# A minibinder against a Mammaliicoccus phage tail protein

The binder covers a patch of strands on a phage tail protein from Mammaliicoccus, where leucines and tyrosines are bordered by loops carrying charged and polar residues. All structures and outcomes here are computed predictions, untested by experiment.

Target sequence: MLQRAIKKILQDRIPDLEWTVDYRTAQSEFGVVYYEGGYPPDRSDMKSHLMNYQVEIRSQSFDKAANRAFDTYKAIHGIENRIMEVPILEDGRLIRTDKHFIQYIYAESPPIRVGVENDIMTYTINFLALILPYCE

Starting binder: HHHHHDDRQTLFMEFLAHLIVRIVDRHFGPEVAAEIRAELEAARDRGLDIDELARIVDRFVDEHPDHPRINDFLRPFMEGARRKLDRHQ

The starting binder is the first running best. Its helix 1 lays Phe12, Phe15 and Leu19 across target Leu50, Tyr104, Tyr106, Leu128 and Leu130. Beside them, binder His18 hydrogen-bonds to target Asp42, and binder Arg22 and Arg26 form salt bridges with target Glu108.

## 1. Q9E and R69Q

Q9E with R69Q is expected to help, and this variant becomes the running best. Neither position, in helices 1 and 4 respectively, holds a steady target contact before or after, so direct contacts don't explain the gain. Elsewhere, binder Arg22 gains a hydrogen bond to target Asn52, while binder Ile23 and Phe73 settle against target Glu108 and Ser109.

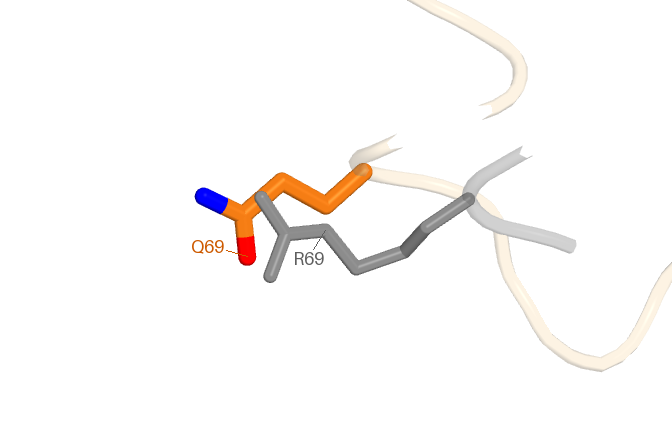
R69Q, with the old binder laid onto the new pose, the old side chain gray and the new orange; target residues, otherwise blue, are too distant to be drawn. The close-ups each come from a single predicted structure, whose polar contacts are dashed; a bond that most other predictions lack is treated as absent in the text.

## 2. L11S and F12V

Together, L11S and F12V are expected to hurt, and neither is kept. In the running best, Leu11 rests on target Met46 and Gln103, and binder Phe12 on target Tyr104 and Tyr106. The variant cannot be placed reliably, perhaps because both smaller side chains offer less nonpolar surface.

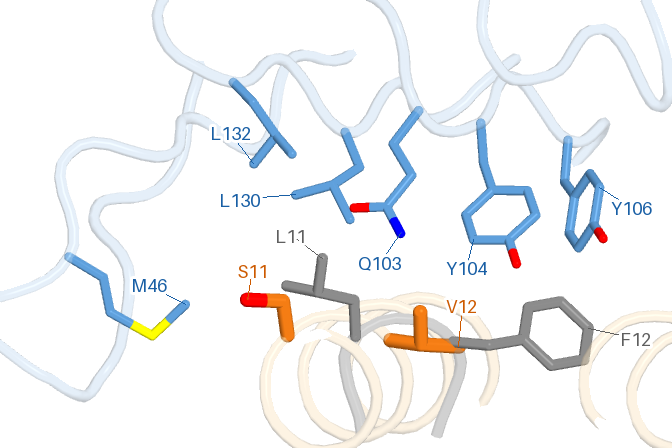
L11S and F12V with target Met46, Gln103, Tyr104 and Tyr106.

## 3. H18Y and K84L

H18Y plus K84L is expected to hurt badly, so the running best stands. Binder His18 hydrogen-bonds to target Asp42, and binder Lys84, in helix 4, pairs with target Glu80. Tyrosine may be too long for the first site and leucine cannot form a salt bridge, but the variant's pose is uncertain.

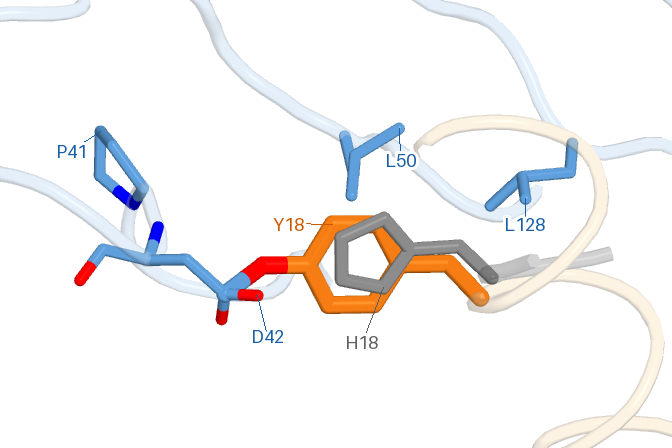
H18Y beside target Pro41, Asp42, Leu50 and Leu128.

## 4. F15M and I23V

Combining F15M and I23V is expected to hurt greatly, and both are dropped. Binder Phe15 lies among target Leu50, Tyr104, Tyr106, Leu128 and Leu130, while binder Ile23 meets target Glu108. No dependable pose emerges. Flexible methionine may fill that hydrophobic site less well than a flat ring.

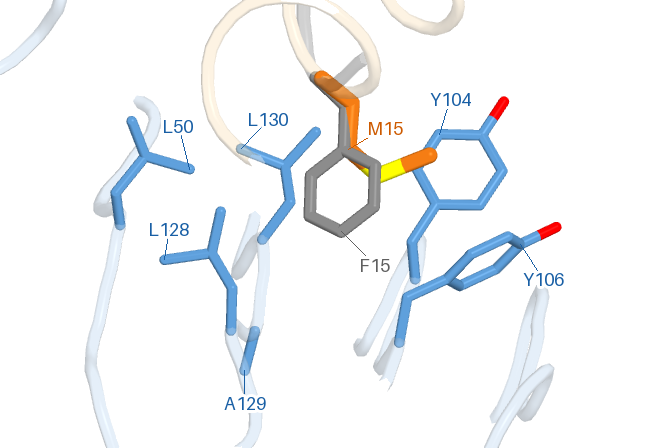
F15M laid onto the earlier pose, among target Leu50, Tyr104, Tyr106, Leu128 and Leu130.

## 5. L11V, H67N and F73Y

L11V, H67N and F73Y are expected to help, and all three carry forward. In helix 4, binder Tyr73 keeps phenylalanine's contacts with target Ser109 and Pro110, adds Glu108 and the target's own Tyr73, and hydrogen-bonds to the backbone of target Ala107. Its hydroxyl is a plausible contributor, though the edit is not isolated. Binder Val11 only grazes the target, and loop residue Asn67 has no steady contact. Binder Phe77 gains contact with target His77, while binder Arg22 loses its bond to target Asn52.

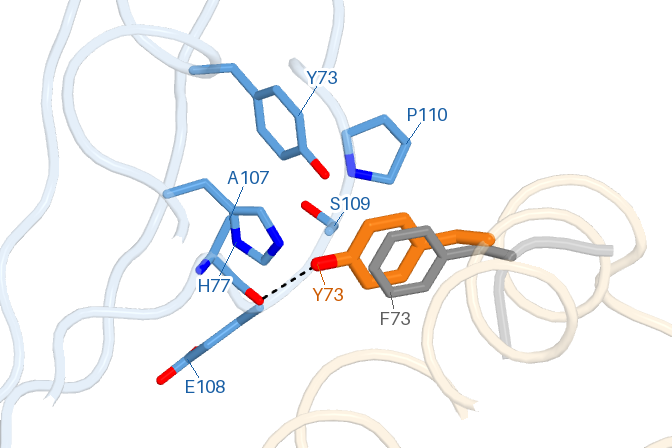
F73Y with target Tyr73, Ala107, Glu108, Ser109 and Pro110.

## 6. E14D, F15L and R26Y

The set E14D, F15L and R26Y is expected to hurt severely and is discarded. On the binder, Asp14 retains a negative charge at a position near target Asp42, Leu15 lacks the aromatic ring, and Tyr26 cannot replace arginine's salt bridges to target Glu36 and Glu108. With the pose unresolved, their effects cannot be separated.

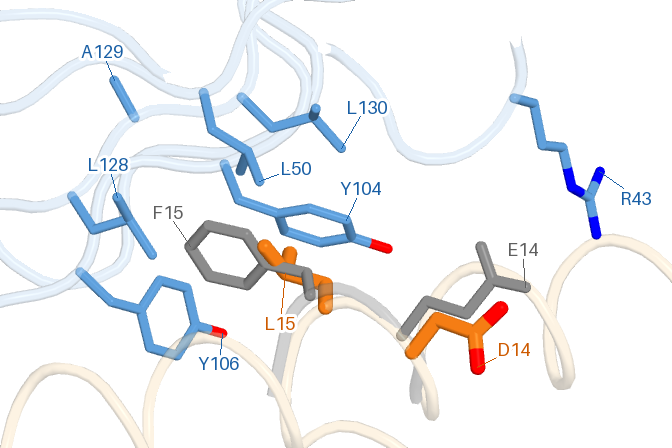
F15L and E14D laid onto the earlier pose, near target Arg43, Leu50, Tyr104 and Tyr106.

## 7. R8Q and F77L

Making R8Q and F77L is expected to help, giving a new running best. Binder position 8 brushes target Tyr104 either way. In helix 4, Leu77 keeps the contact with target Tyr106 but gives up target His77, and binder Arg22 now lies against target Glu108. These small shifts don't clearly explain the gain.

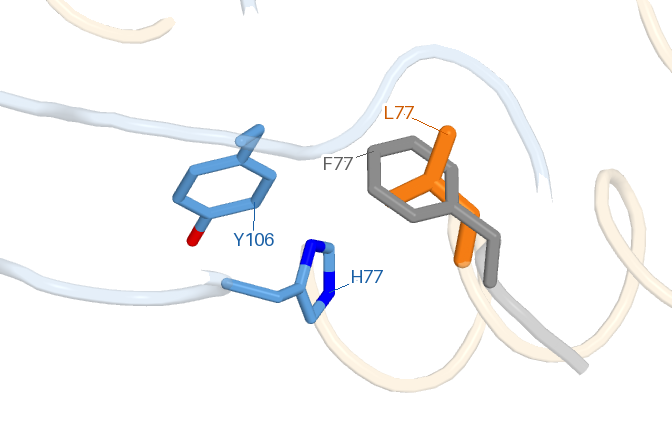
F77L beside target His77 and Tyr106.

## 8. F12I and Q69V

F12I and Q69V are expected to hurt considerably and are left behind. Binder Phe12 spans target Tyr104 and Tyr106, whereas isoleucine reaches only Tyr104. Binder Val69 loses glutamine's light contact with target Pro110, Pro111 and Ile112. Although binder Val11 gains target Leu130, that may not make up for losing a ring broad enough to cover both tyrosines.

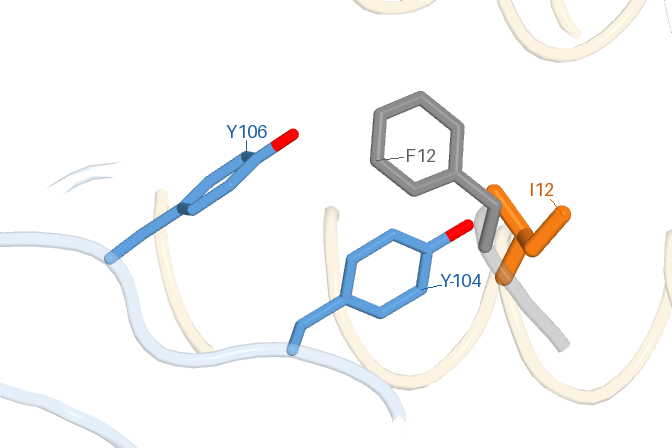
F12I against target Tyr104 and Tyr106.

## 9. H2Y and F15M

Pairing H2Y with F15M is expected to hurt a great deal, leaving the running best unchanged. The variant has no trustworthy pose. Binder His2 sits in a loop without steady target contact, so removing the Phe15 ring from the target's leucines and tyrosines is the likelier cause.

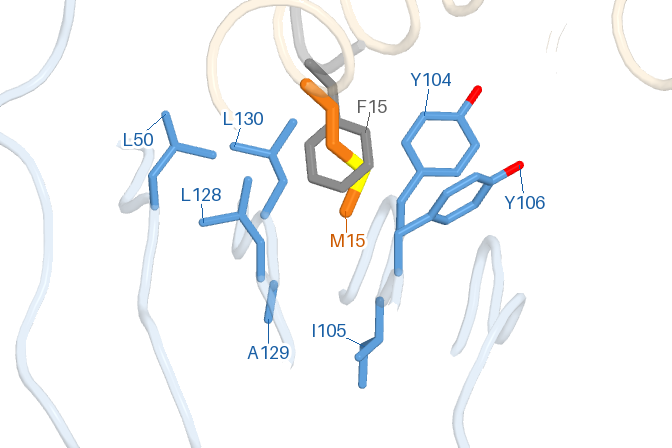
F15M surrounded by target Leu50, Tyr104, Tyr106, Leu128 and Leu130.

## 10. Q8K, V11F, R22K and K84L

As a group, Q8K, V11F, R22K and K84L are expected to hurt badly, and none is retained. Binder Gln8 and Val11 only skim the surface around target Tyr104, where phenylalanine might crowd. Lysine keeps the charge of binder Arg22 but may not reproduce its bonds to target Tyr39 and Glu108. Binder Leu84 cannot pair with target Glu80. The variant's placement remains unclear.

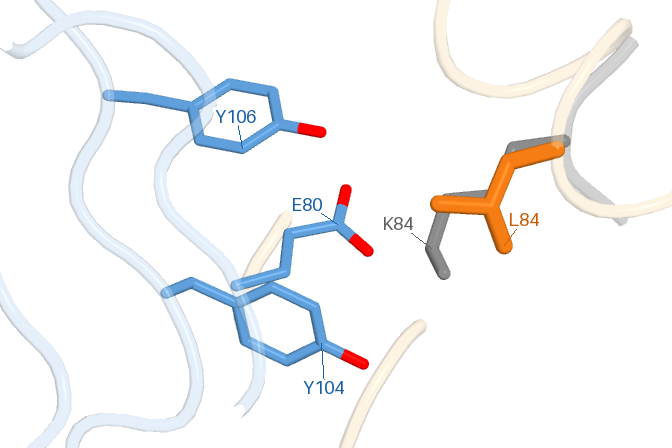
K84L laid onto the earlier pose, with target Glu80, Tyr104 and Tyr106.

## 11. H18N and Y73D

H18N with Y73D is expected to hurt sharply, so both are set aside. No reliable pose is found. Asparagine may fall short of the contacts binder His18 makes with target Asp42 and Leu50. Aspartate removes the ring and hydroxyl of binder Tyr73 and could repel target Glu108.

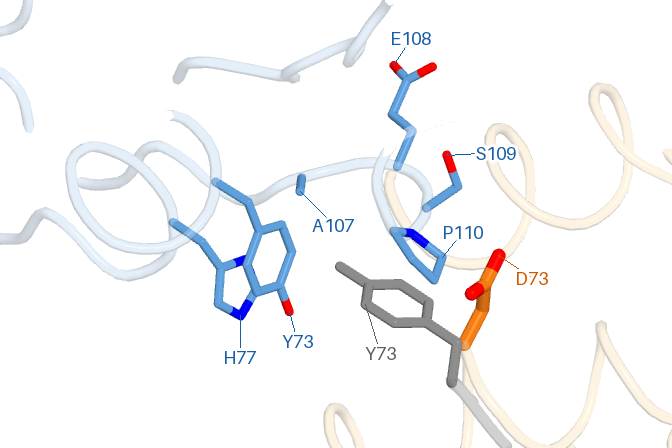
Y73D laid onto the earlier pose, by target Tyr73, Ala107, Glu108 and Pro110.

## 12. R22F and K84Y

R22F and K84Y are expected to hurt heavily, and the running best stays. Both put aromatic rings in place of positive side chains that pair with target Glu108 and Glu80, respectively. Losing charge opposite these acids may matter, though the modelled placement is too doubtful to tell.

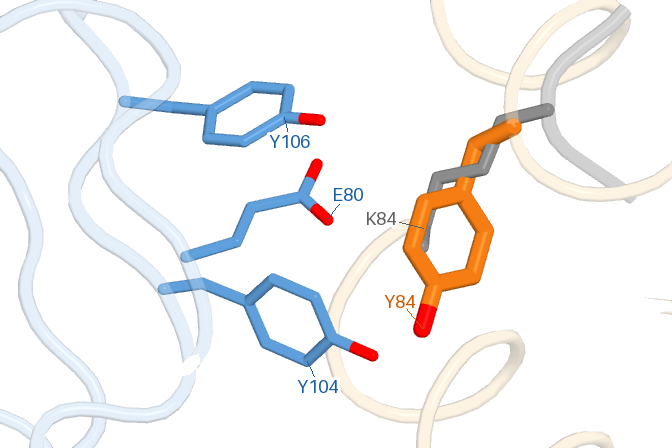
K84Y laid onto the earlier pose, near target Glu80, Tyr104 and Tyr106.

## 13. F15R, H18D, R22E and Y73F

The combination of F15R, H18D, R22E and Y73F is expected to hurt greatly and goes no further. It yields no settled pose. In the old arrangement, binder Arg15 would bury a charge in the hydrophobic patch, and binder Asp18 and Glu22 would face like charges on target Asp42 and Glu108. Binder Phe73 lacks the hydroxyl to bond with target Ala107.

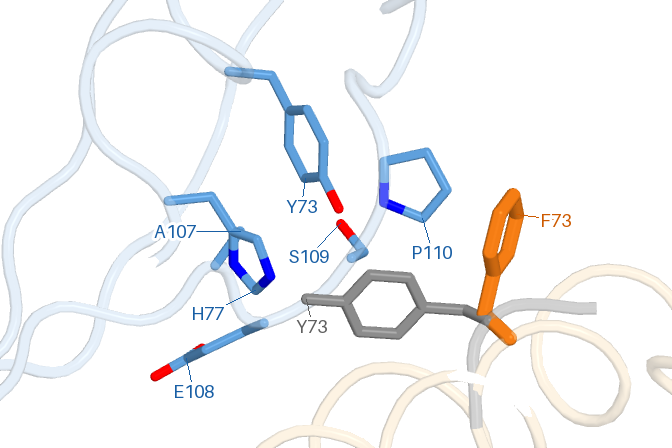
Y73F laid onto the earlier pose, beside target Tyr73, Ala107, Ser109 and Pro110.

## 14. H27Y and L85I

H27Y and L85I are expected to help, and both join the running best. In helix 1, His27 only brushes the target, whereas the longer Tyr27 rests on target Ser109 and hydrogen-bonds to it. Binder position 85 has no steady contact either way, making tyrosine's reach the more likely explanation.

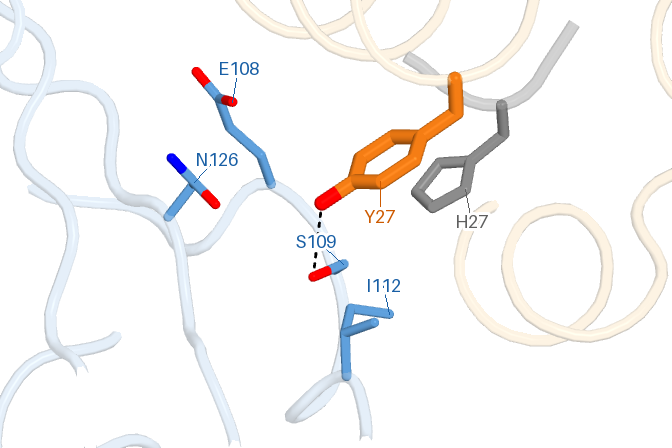
H27Y with target Glu108, Ser109, Ile112 and Asn126.

## 15. R22A, D45E and M74's precursor edit, L74M

Taken together, R22A, D45E and L74M are expected to help and are kept. In the running best, Arg22 still touches and hydrogen-bonds to target Tyr39 but no longer pairs with target Glu108. Alanine merely grazes target Glu108 and Leu128, and binder positions 45 and 74 make no steady contact. The contacts don't explain the gain, but Arg22 appears dispensable here.

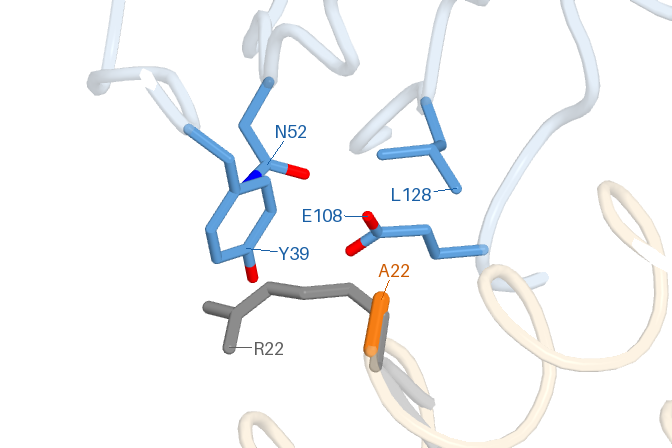
R22A near target Tyr39, Asn52, Glu108 and Leu128.

## 16. H5M, E14L, D25N and R82K

Adding H5M, E14L, D25N and R82K is expected to help, and the variant becomes the running best. Binder Leu14 lightly meets target Asp42 and Ser44, and binder Asn25 brushes target Tyr39, where the old acids have no steady contact. Binder Leu16 and Ala22 gain contacts with target Tyr106 and Tyr39, while binder positions 5 and 82 stay unengaged. Removing negative charge from helix 1 may suit the target's acidic rim.

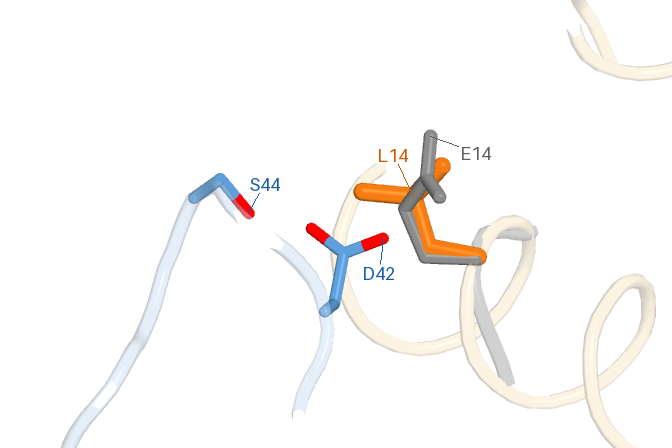
E14L beside target Asp42 and Ser44.

## 17. F15L and R44V

F15L alongside R44V is expected to hurt severely, and neither carries forward. The pose is uncertain. Leucine may underfill the hydrophobic site of binder Phe15. In helix 2, valine removes Arg44's salt bridge to target Asp42, though it also removes a like charge near target Arg43.

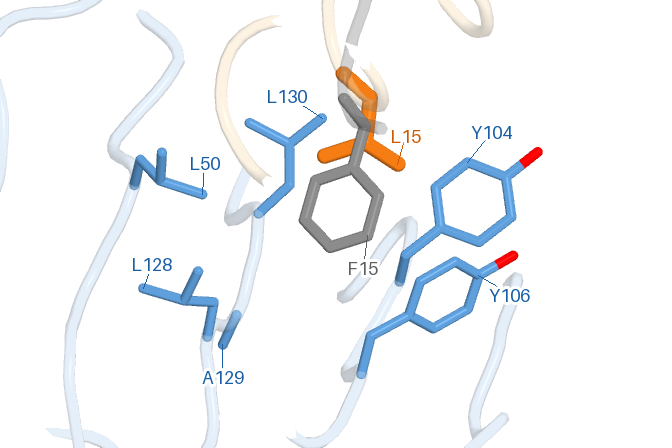
F15L among target Leu50, Tyr104, Tyr106, Leu128 and Leu130.

## 18. L14Q, F15L, H18L and I23H

L14Q, F15L, H18L and I23H are expected to hurt badly, so the running best holds. Helix 1 loses the Phe15 ring and the His18 group that bonds to target Asp42. Binder positions 14 and 23, near target Ser44 and Glu108, turn polar. Any of these could contribute, and no credible pose distinguishes them.

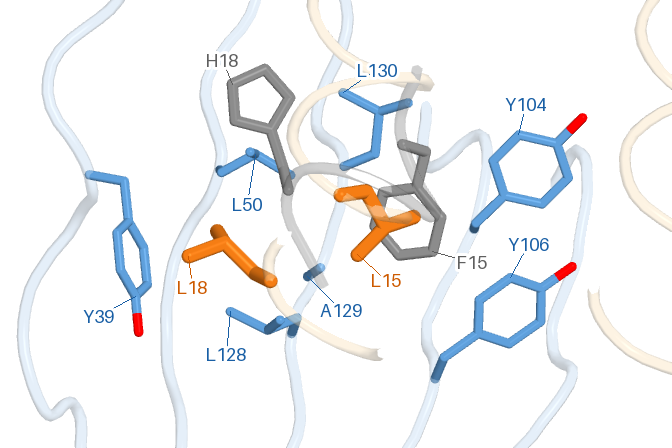
F15L and H18L with target Tyr39, Leu50, Tyr104, Tyr106 and Leu128.

## What the target wants from a binder

Variant 16 is the overall best, predicted to be far better than the start and to form a confidently placed interface. It accumulates the edits of variants 1, 5, 7, 14, 15 and 16.

Final binder: HHHHMDDQETVFMLFLAHLIVAIVNRYFGPEVAAEIRAELEAARERGLDIDELARIVDRFVDEHPDNPQINDYMRPLMEGAKRKIDRHQ

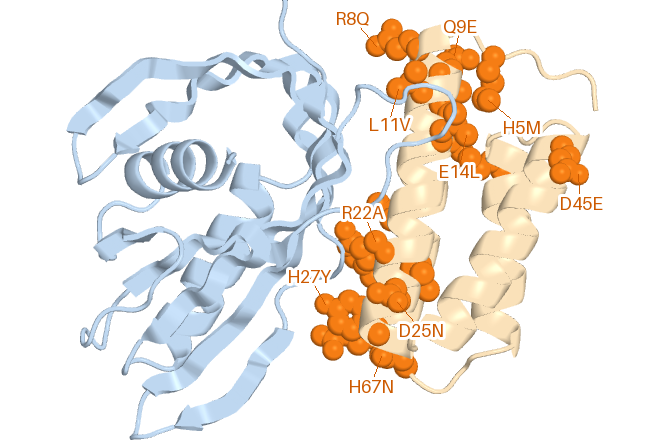
The final complex, with the target pale blue, the binder pale orange and side chains that differ from the start as orange spheres.

The predictions favor aromatic rings at binder positions 12 and 15 over the target's leucines and tyrosines, with binder Leu16, Leu19 and Leu77 gathered around target Tyr106. Every variant replacing Phe15 fares far worse, although each carries other edits too.

Around that core, they favor hydrogen bonds from binder His18, Tyr27 and Tyr73 to target Asp42, Ser109 and the Ala107 backbone, respectively. Positive side chains meet the acidic rim: binder Arg26 pairs with target Glu36 and Glu108, binder Arg44 with target Asp42, and binder Lys84 with target Glu80. Binder Glu41 complements target Arg43, while binder position 22 can be small and positions 14 and 25 neutral.

The predictions argue against trading the core rings for aliphatic or charged side chains, replacing binder His18 or Lys84, and placing acids opposite target Asp42 or Glu108.